# Redesigning a minibinder for a DUF1573 protein

The target is a DUF1573 domain-containing protein from Chitinophagaceae.

Target sequence: MKKLLLSVTAIAFSALLFAQKTVADIAKFDTETINQGNLKLNEAKEVRFIVTNISKEPLLIEEAKPGCGCTLGDYTKAPIAPGSTGFISAKFNAATVGHFDKHISVKFAGVDELKSISITGDVLSAEDYDKWAATNDAKKKSDTPSKSVNSTKSKTALKN

Starting binder sequence: GFDVEEFLRKYPGLPPIAERLLRYLLRQGYSEEEIARYMRRYMKPEEAEEVIRRLREEARRAAQ

Predicted complex (target, then binder):
Amino acid sequence: MKKLLLSVTAIAFSALLFAQKTVADIAKFDTETINQGNLKLNEAKEVRFIVTNISKEPLLIEEAKPGCGCTLGDYTKAPIAPGSTGFISAKFNAATVGHFDKHISVKFAGVDELKSISITGDVLSAEDYDKWAATNDAKKKSDTPSKSVNSTKSKTALKN
Amino acid sequence: GFDVEEFLRKYPGLPPIAERLLRYLLRQGYSEEEIARYMRRYMKPEEAEEVIRRLREEARRAAQ
């Protein structure tokens, strides 16, 4: 009874040890999806993903491939020391009105799994954007979750 | 002393990922053995051994 259970457990642990590493074993993103909210048509906005090396070995970003409509801005080329951070920047061109959900595939050296990170939001016509911005001025300035960006200047300060 | 950038220039043709990793390991002062372990993981064995051979050669020369 008890010896059979121990044998199964040992086999399972052995299989796990010889399985491949995952991105979650070596890298932690501050966020895997950045919601840009409303963007103005044709106003590209750069975003930055922060990644931390949670392993004991150098973390190397081998490649980052943006999806259609997204341009890779830059990414940390040097290996990221254990416990240190790197980044991946991307820019969405906002060339078409509507909702977008664009993905960036990140390849880390030594890991076969590709990591998908994304940017989302809604592109508004210039007219609709200006109308929205004017109506939501107080909300826009205070709508930041941390309320850190403009904590002292806005008299209509509500979430951005 | 040992000039990492001069070494890398002397031995062109490394895959970009291997060059970036090698530069990091050299600048951080990793031992030749540690560098060899990493190169073998990220390069074809043949290429990794060539890099290690070159490092050993350069270390002997730098010993002055």

All structures and binding effects here are computed rather than measured, reflecting how a structure prediction model judges the interface.

## L25R

What does L25R do in the binder's second helix? The variant ranks lower than the start. Leu25 only grazes the target's Pro58, and with arginine there the binder has no reliable placement. The leucine may matter more to the binder's own fold.

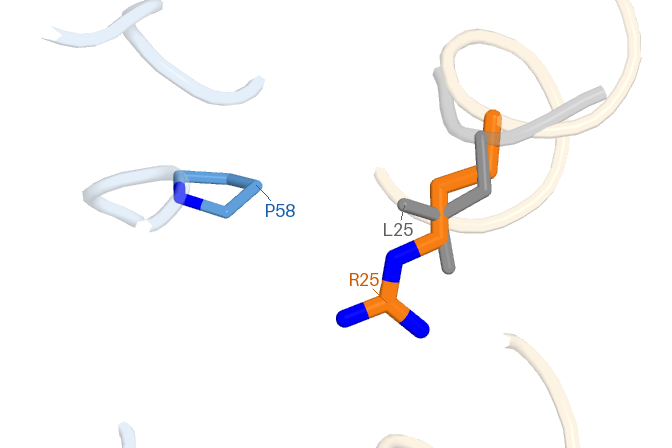
L25R overlaid on the starting pose, with the old side chain gray, the new one orange and the target's Pro58 blue. Here and below, any dashes link polar atoms that lie close in one sampled model; only those that persist from model to model count as bonds in the text.

## Y30D and Y38F

How does the loop change Y30D fare with Y38F in the third helix? Computed binding goes down. The binder's Tyr30 brushes target Pro58, while its Tyr38 rests against target Glu57 and Pro58. One change adds a charge and the other removes a hydroxyl, but the resulting complex is too uncertain to interpret.

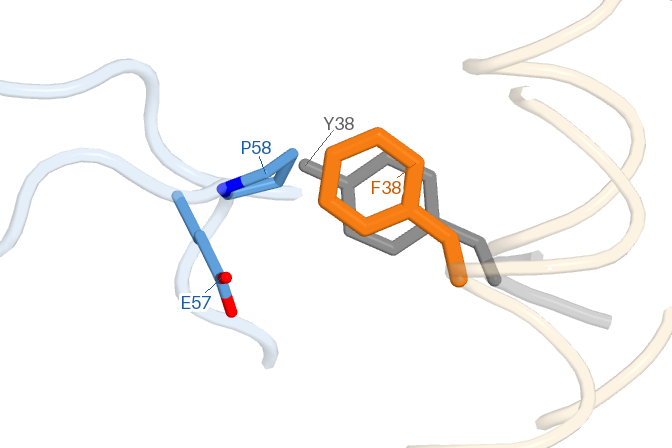
Y38F beside the target's Glu57 and Pro58.

## Y24M and Y42F

What if Y24M and Y42F replace two tyrosines? The pair is a predicted loss. From the second helix, Tyr24 lies against target Pro58 and Pro79; from the third, Tyr42 meets target Ala109 and Gly110. Aromatic rings often stack well on proline, so methionine may fit less well, though the new pose is unreliable and neither change is isolated.

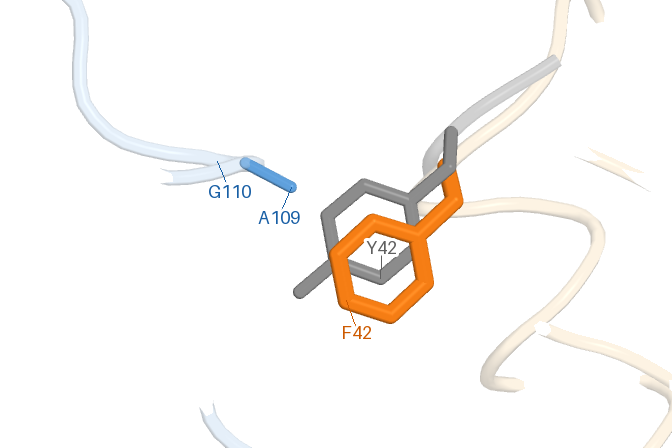
Y42F overlaid on the starting pose, near target Ala109 and Gly110.

## L21E and Y38F

What happens when L21E accompanies Y38F? This design underperforms in silico, with no dependable pose. Leu21, in the second helix, contacts the target's Pro79, a nonpolar partner ill suited to glutamate. That could contribute, but the binder also loses its Tyr38 hydroxyl.

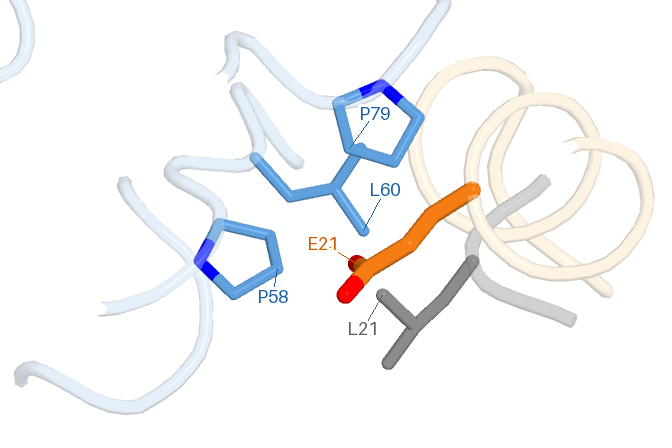
L21E superimposed on the starting pose, with target Pro58, Leu60 and Pro79.

## Y24R

How does Y24R do alone? It ranks lower, and the arginine's contacts cannot be trusted. A flexible, charged side chain is plausibly a poor substitute for a flat ring against the target's Pro58 and Pro79.

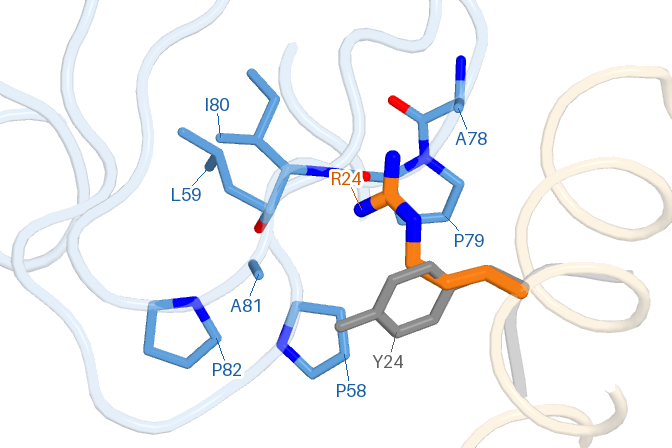
Y24R overlaid on the starting pose, among target residues including Pro58, Pro79 and Ala81.

## Y30D and R41E

What comes of adding two acids, Y30D and R41E? The result is a predicted loss. Arg41, in the third helix, forms a salt bridge with target Glu57 while sitting near the positive target Lys21. Glutamate could suit that lysine but repel Glu57. With the binder's placement unresolved and its Tyr30 also replaced, the cause stays open.

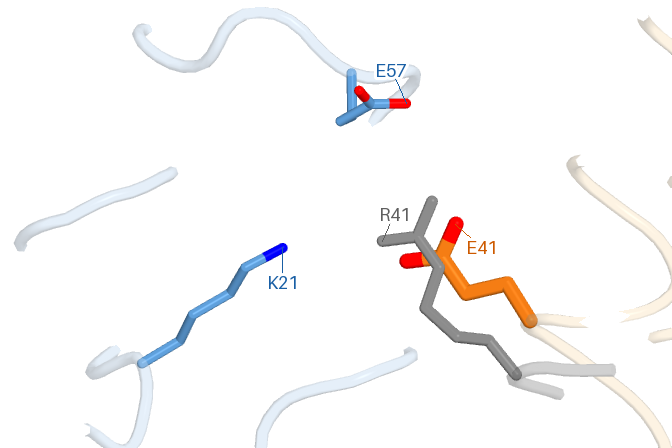
R41E with the target's Lys21 and Glu57.

## I17L and Y38L

What about two leucines, I17L and Y38L? Computed binding goes up sharply, making this the best design so far, and both changes carry forward.

In the second helix, Leu17 meets the target's Leu60 and Glu62, just as isoleucine does. Binder Leu38 only skims target Glu57 and Pro58, where tyrosine makes fuller contact. Elsewhere, binder Leu21 gains contact with target Leu60, and binder Arg37 forms a salt bridge to Glu57. The new shapes may let the helices settle better, though neither change can take sole credit.

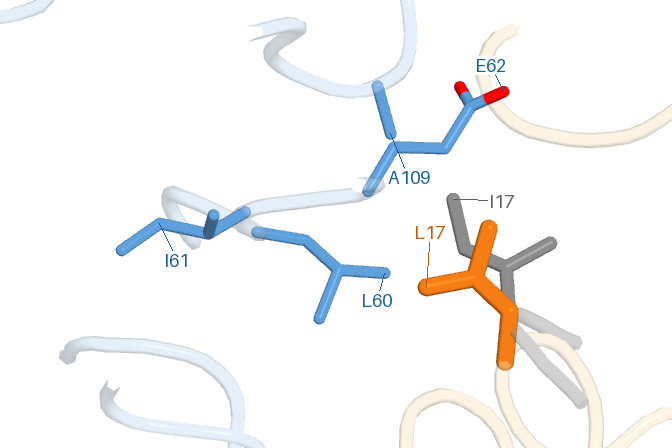
I17L near the target's Leu60, Ile61, Glu62 and Ala109.

## R37Y and Y42F

How do R37Y and Y42F, both in the third helix, affect this new design? It ranks lower. Binder Tyr37 scarcely reaches target Glu57, so the salt bridge is gone. Binder Phe42 keeps contact with target Ala109 and adds Gly110, but lacks the hydroxyl with which Tyr42 now hydrogen bonds to the backbone of target Pro58. Either missing interaction could matter.

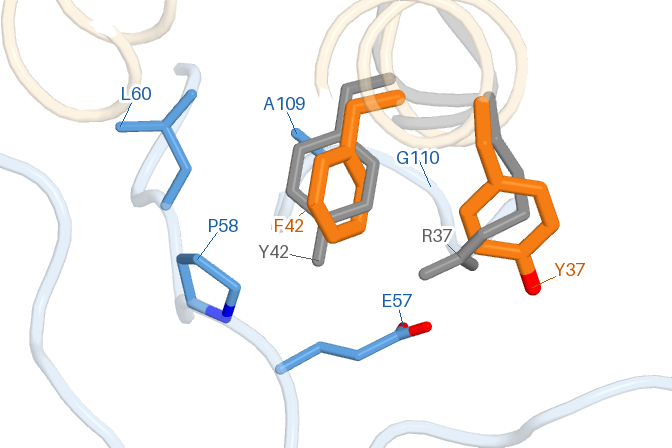
R37Y and Y42F with target Glu57, Pro58, Leu60, Ala109 and Gly110.

## R20H and R37W

What if R20H and R37W trade two arginines for rings? The predicted loss is large. Arg20, in the second helix, leans on target Lys77, and binder Arg37 pairs with target Glu57. Stiffer rings may fit these spots poorly, but no trustworthy structure emerges to show it.

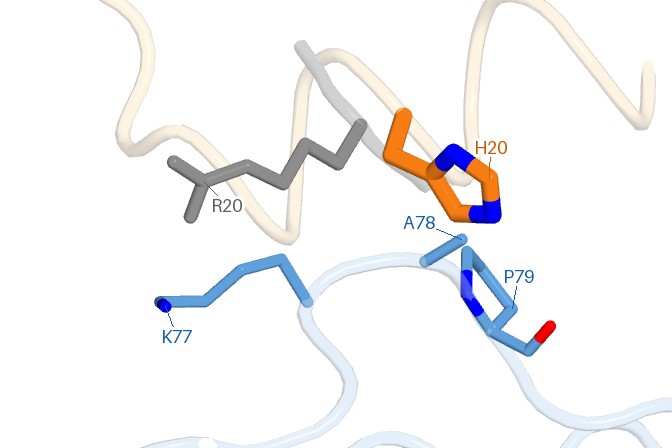
R20H placed on the earlier pose, beside target Lys77, Ala78 and Pro79.

## L17N

What does the polar change L17N bring? It outperforms the best design so far in silico and is kept. Like leucine, binder Asn17 touches target Leu60, but it replaces simple contact with target Glu62 by a hydrogen bond to that residue's backbone. Glu62 lies in a strand, where an available backbone group is a natural partner for an amide. This bond likely explains the gain. Meanwhile, binder Tyr42 adds close contact with target Pro58, and binder Leu21 loses its contact with Leu60.

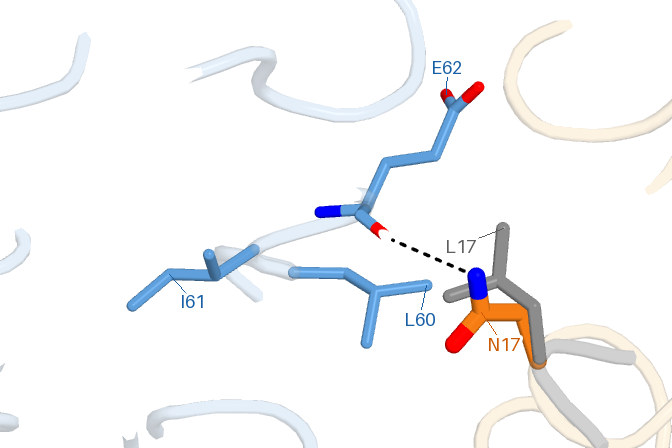
L17N alongside the target's Leu60, Ile61 and Glu62.

## L25I and R41Q

Where do L25I and R41Q lead? Computed binding goes down steeply, and the pose becomes uncertain. Glutamine would relieve binder Arg41's charge conflict with target Lys21, but forfeit its salt bridge to target Glu57. Isoleucine also suits helices less well than leucine, so either change could be responsible.

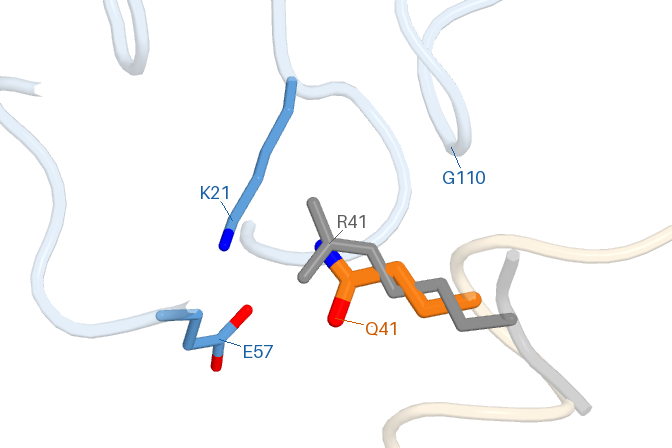
R41Q near target Lys21, Glu57 and Gly110.

## L25R, revisited

How does L25R behave with Asn17 and Leu38 in the binder? It ranks far lower than the best design so far. Binder Leu25 still makes only glancing contact with target Pro58, and the variant again cannot be placed reliably. So slight a contact does not explain the drop.

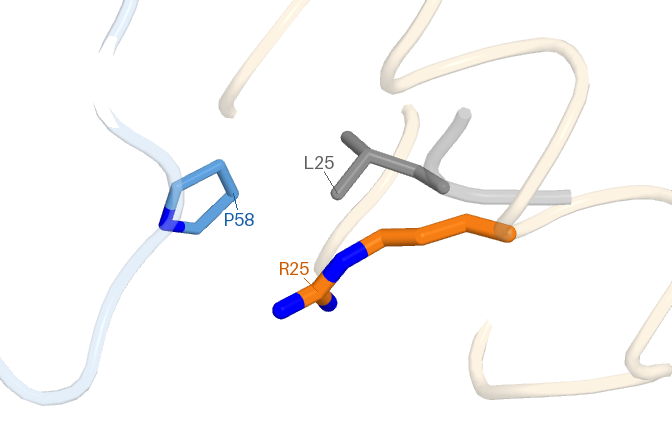
L25R overlaid on the earlier pose, next to target Pro58.

## Y24W

What does a larger ring, Y24W, do? It underperforms badly in silico. Binder Trp24 meets the same target residues as tyrosine now does: Pro58, Pro79 and Ala81. The binder's Asn17 and Leu38 even add contact with target Glu62 and Pro58, respectively. The contacts leave this result unexplained, but an aromatic ring alone appears insufficient.

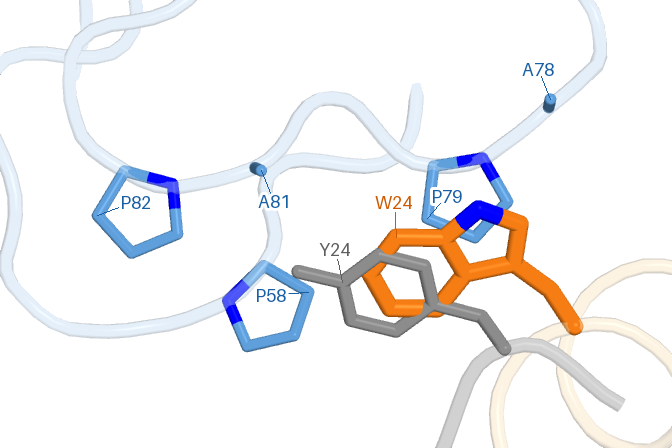
Y24W among target Pro58, Ala78, Pro79, Ala81 and Pro82.

## R20M and L21W

How do the neighboring changes R20M and L21W fare? They bring a large predicted loss and leave the binder's position in doubt. Binder Arg20 rests on target Lys77, while binder Leu21 now lightly touches target Pro58 and Pro79. Tryptophan may be too bulky, though its effect cannot be separated from losing the arginine.

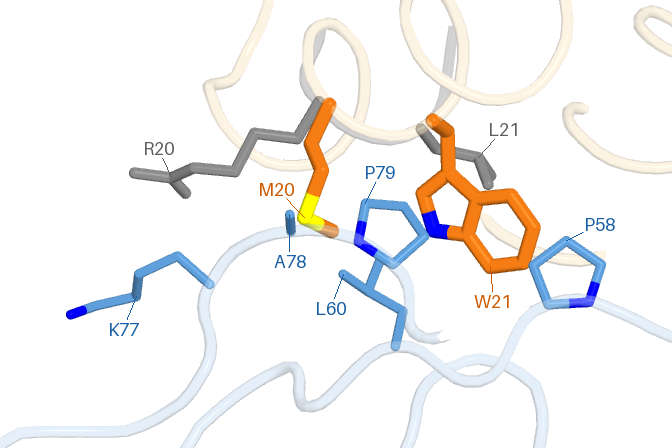
R20M and L21W superimposed on the earlier pose, near target Pro58, Leu60, Lys77 and Pro79.

## R37E

What happens when R37E reverses a charge? Computed binding stays about level, and the best design so far keeps Arg37. Its salt bridge with target Glu57 becomes a pairing of nearby negative charges, so the bridge seems to contribute little. This casts suspicion on Y42F and R20H in the earlier pairs, although rings at binder position 37 could carry their own cost.

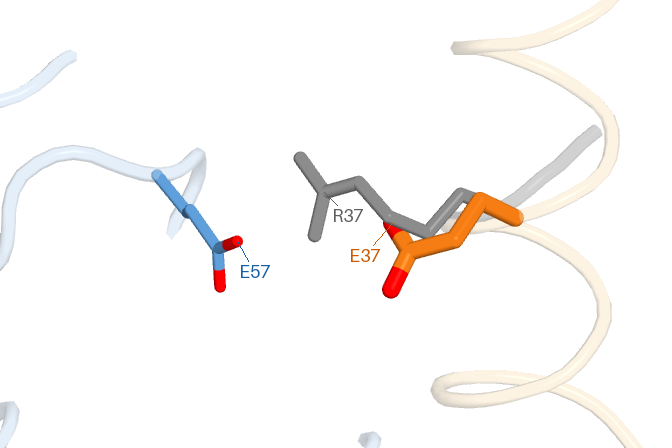
R37E beside the target's Glu57.

## L25N and R37S

What about the small polar residues of L25N and R37S? The variant ranks far lower, with no credible bound arrangement. Binder Leu25 grazes target Pro58, and binder Arg37 bridges to target Glu57. Since that bridge looks dispensable, losing the leucine is the likelier cause, perhaps through weaker packing within the binder.

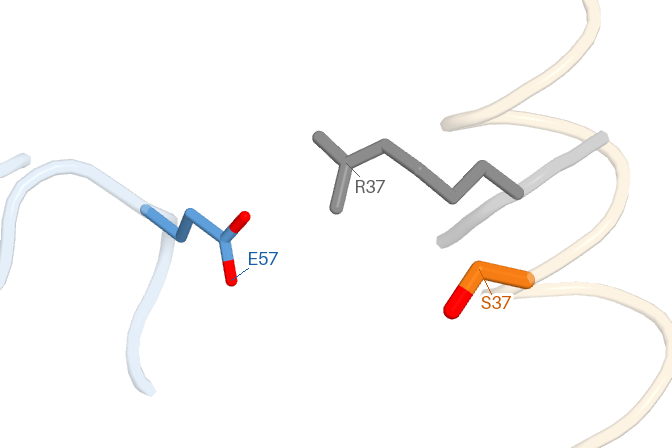
R37S overlaid on the earlier pose, near target Glu57.

## What this target wants from a binder

The best design overall carries I17N and Y38L. It ranks far higher than the start, and its interface is predicted with confidence.

Final sequence: GFDVEEFLRKYPGLPPNAERLLRYLLRQGYSEEEIARLMRRYMKPEEAEEVIRRLREEARRAAQ

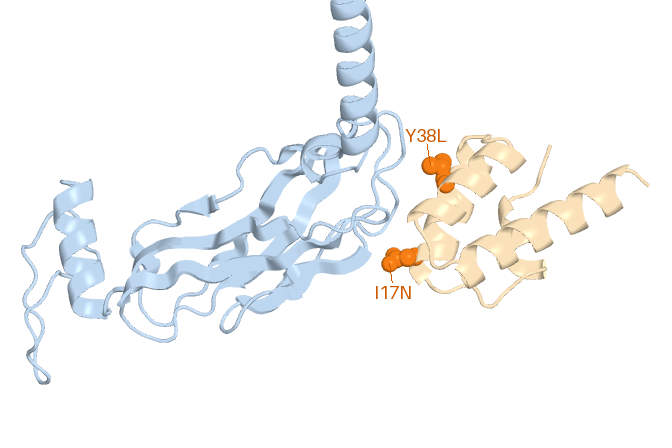
The final complex, with the target pale blue, the binder pale orange and side chains that differ from the start as orange spheres.

On the binder's second helix, the predictions favor asparagine at position 17, touching target Leu60 and hydrogen bonding to the backbone of target Glu62. They prefer tyrosine at position 24, against target Pro58, Pro79 and Ala81, over arginine or tryptophan. Binder Arg20 stays against target Lys77.

On the third helix, they favor leucine at position 38 beside target Glu57, arginine at 41 bridging to that glutamate, and tyrosine at 42 bonding to the backbone of target Pro58. Support for these three and for Arg20 comes only from paired changes. Binder position 37 tolerates either charge.

The predictions also argue against replacing binder Leu21 or Leu25. Both have little contact with the target in the final design, yet every variant that alters either, alone or in a pair, ranks lower.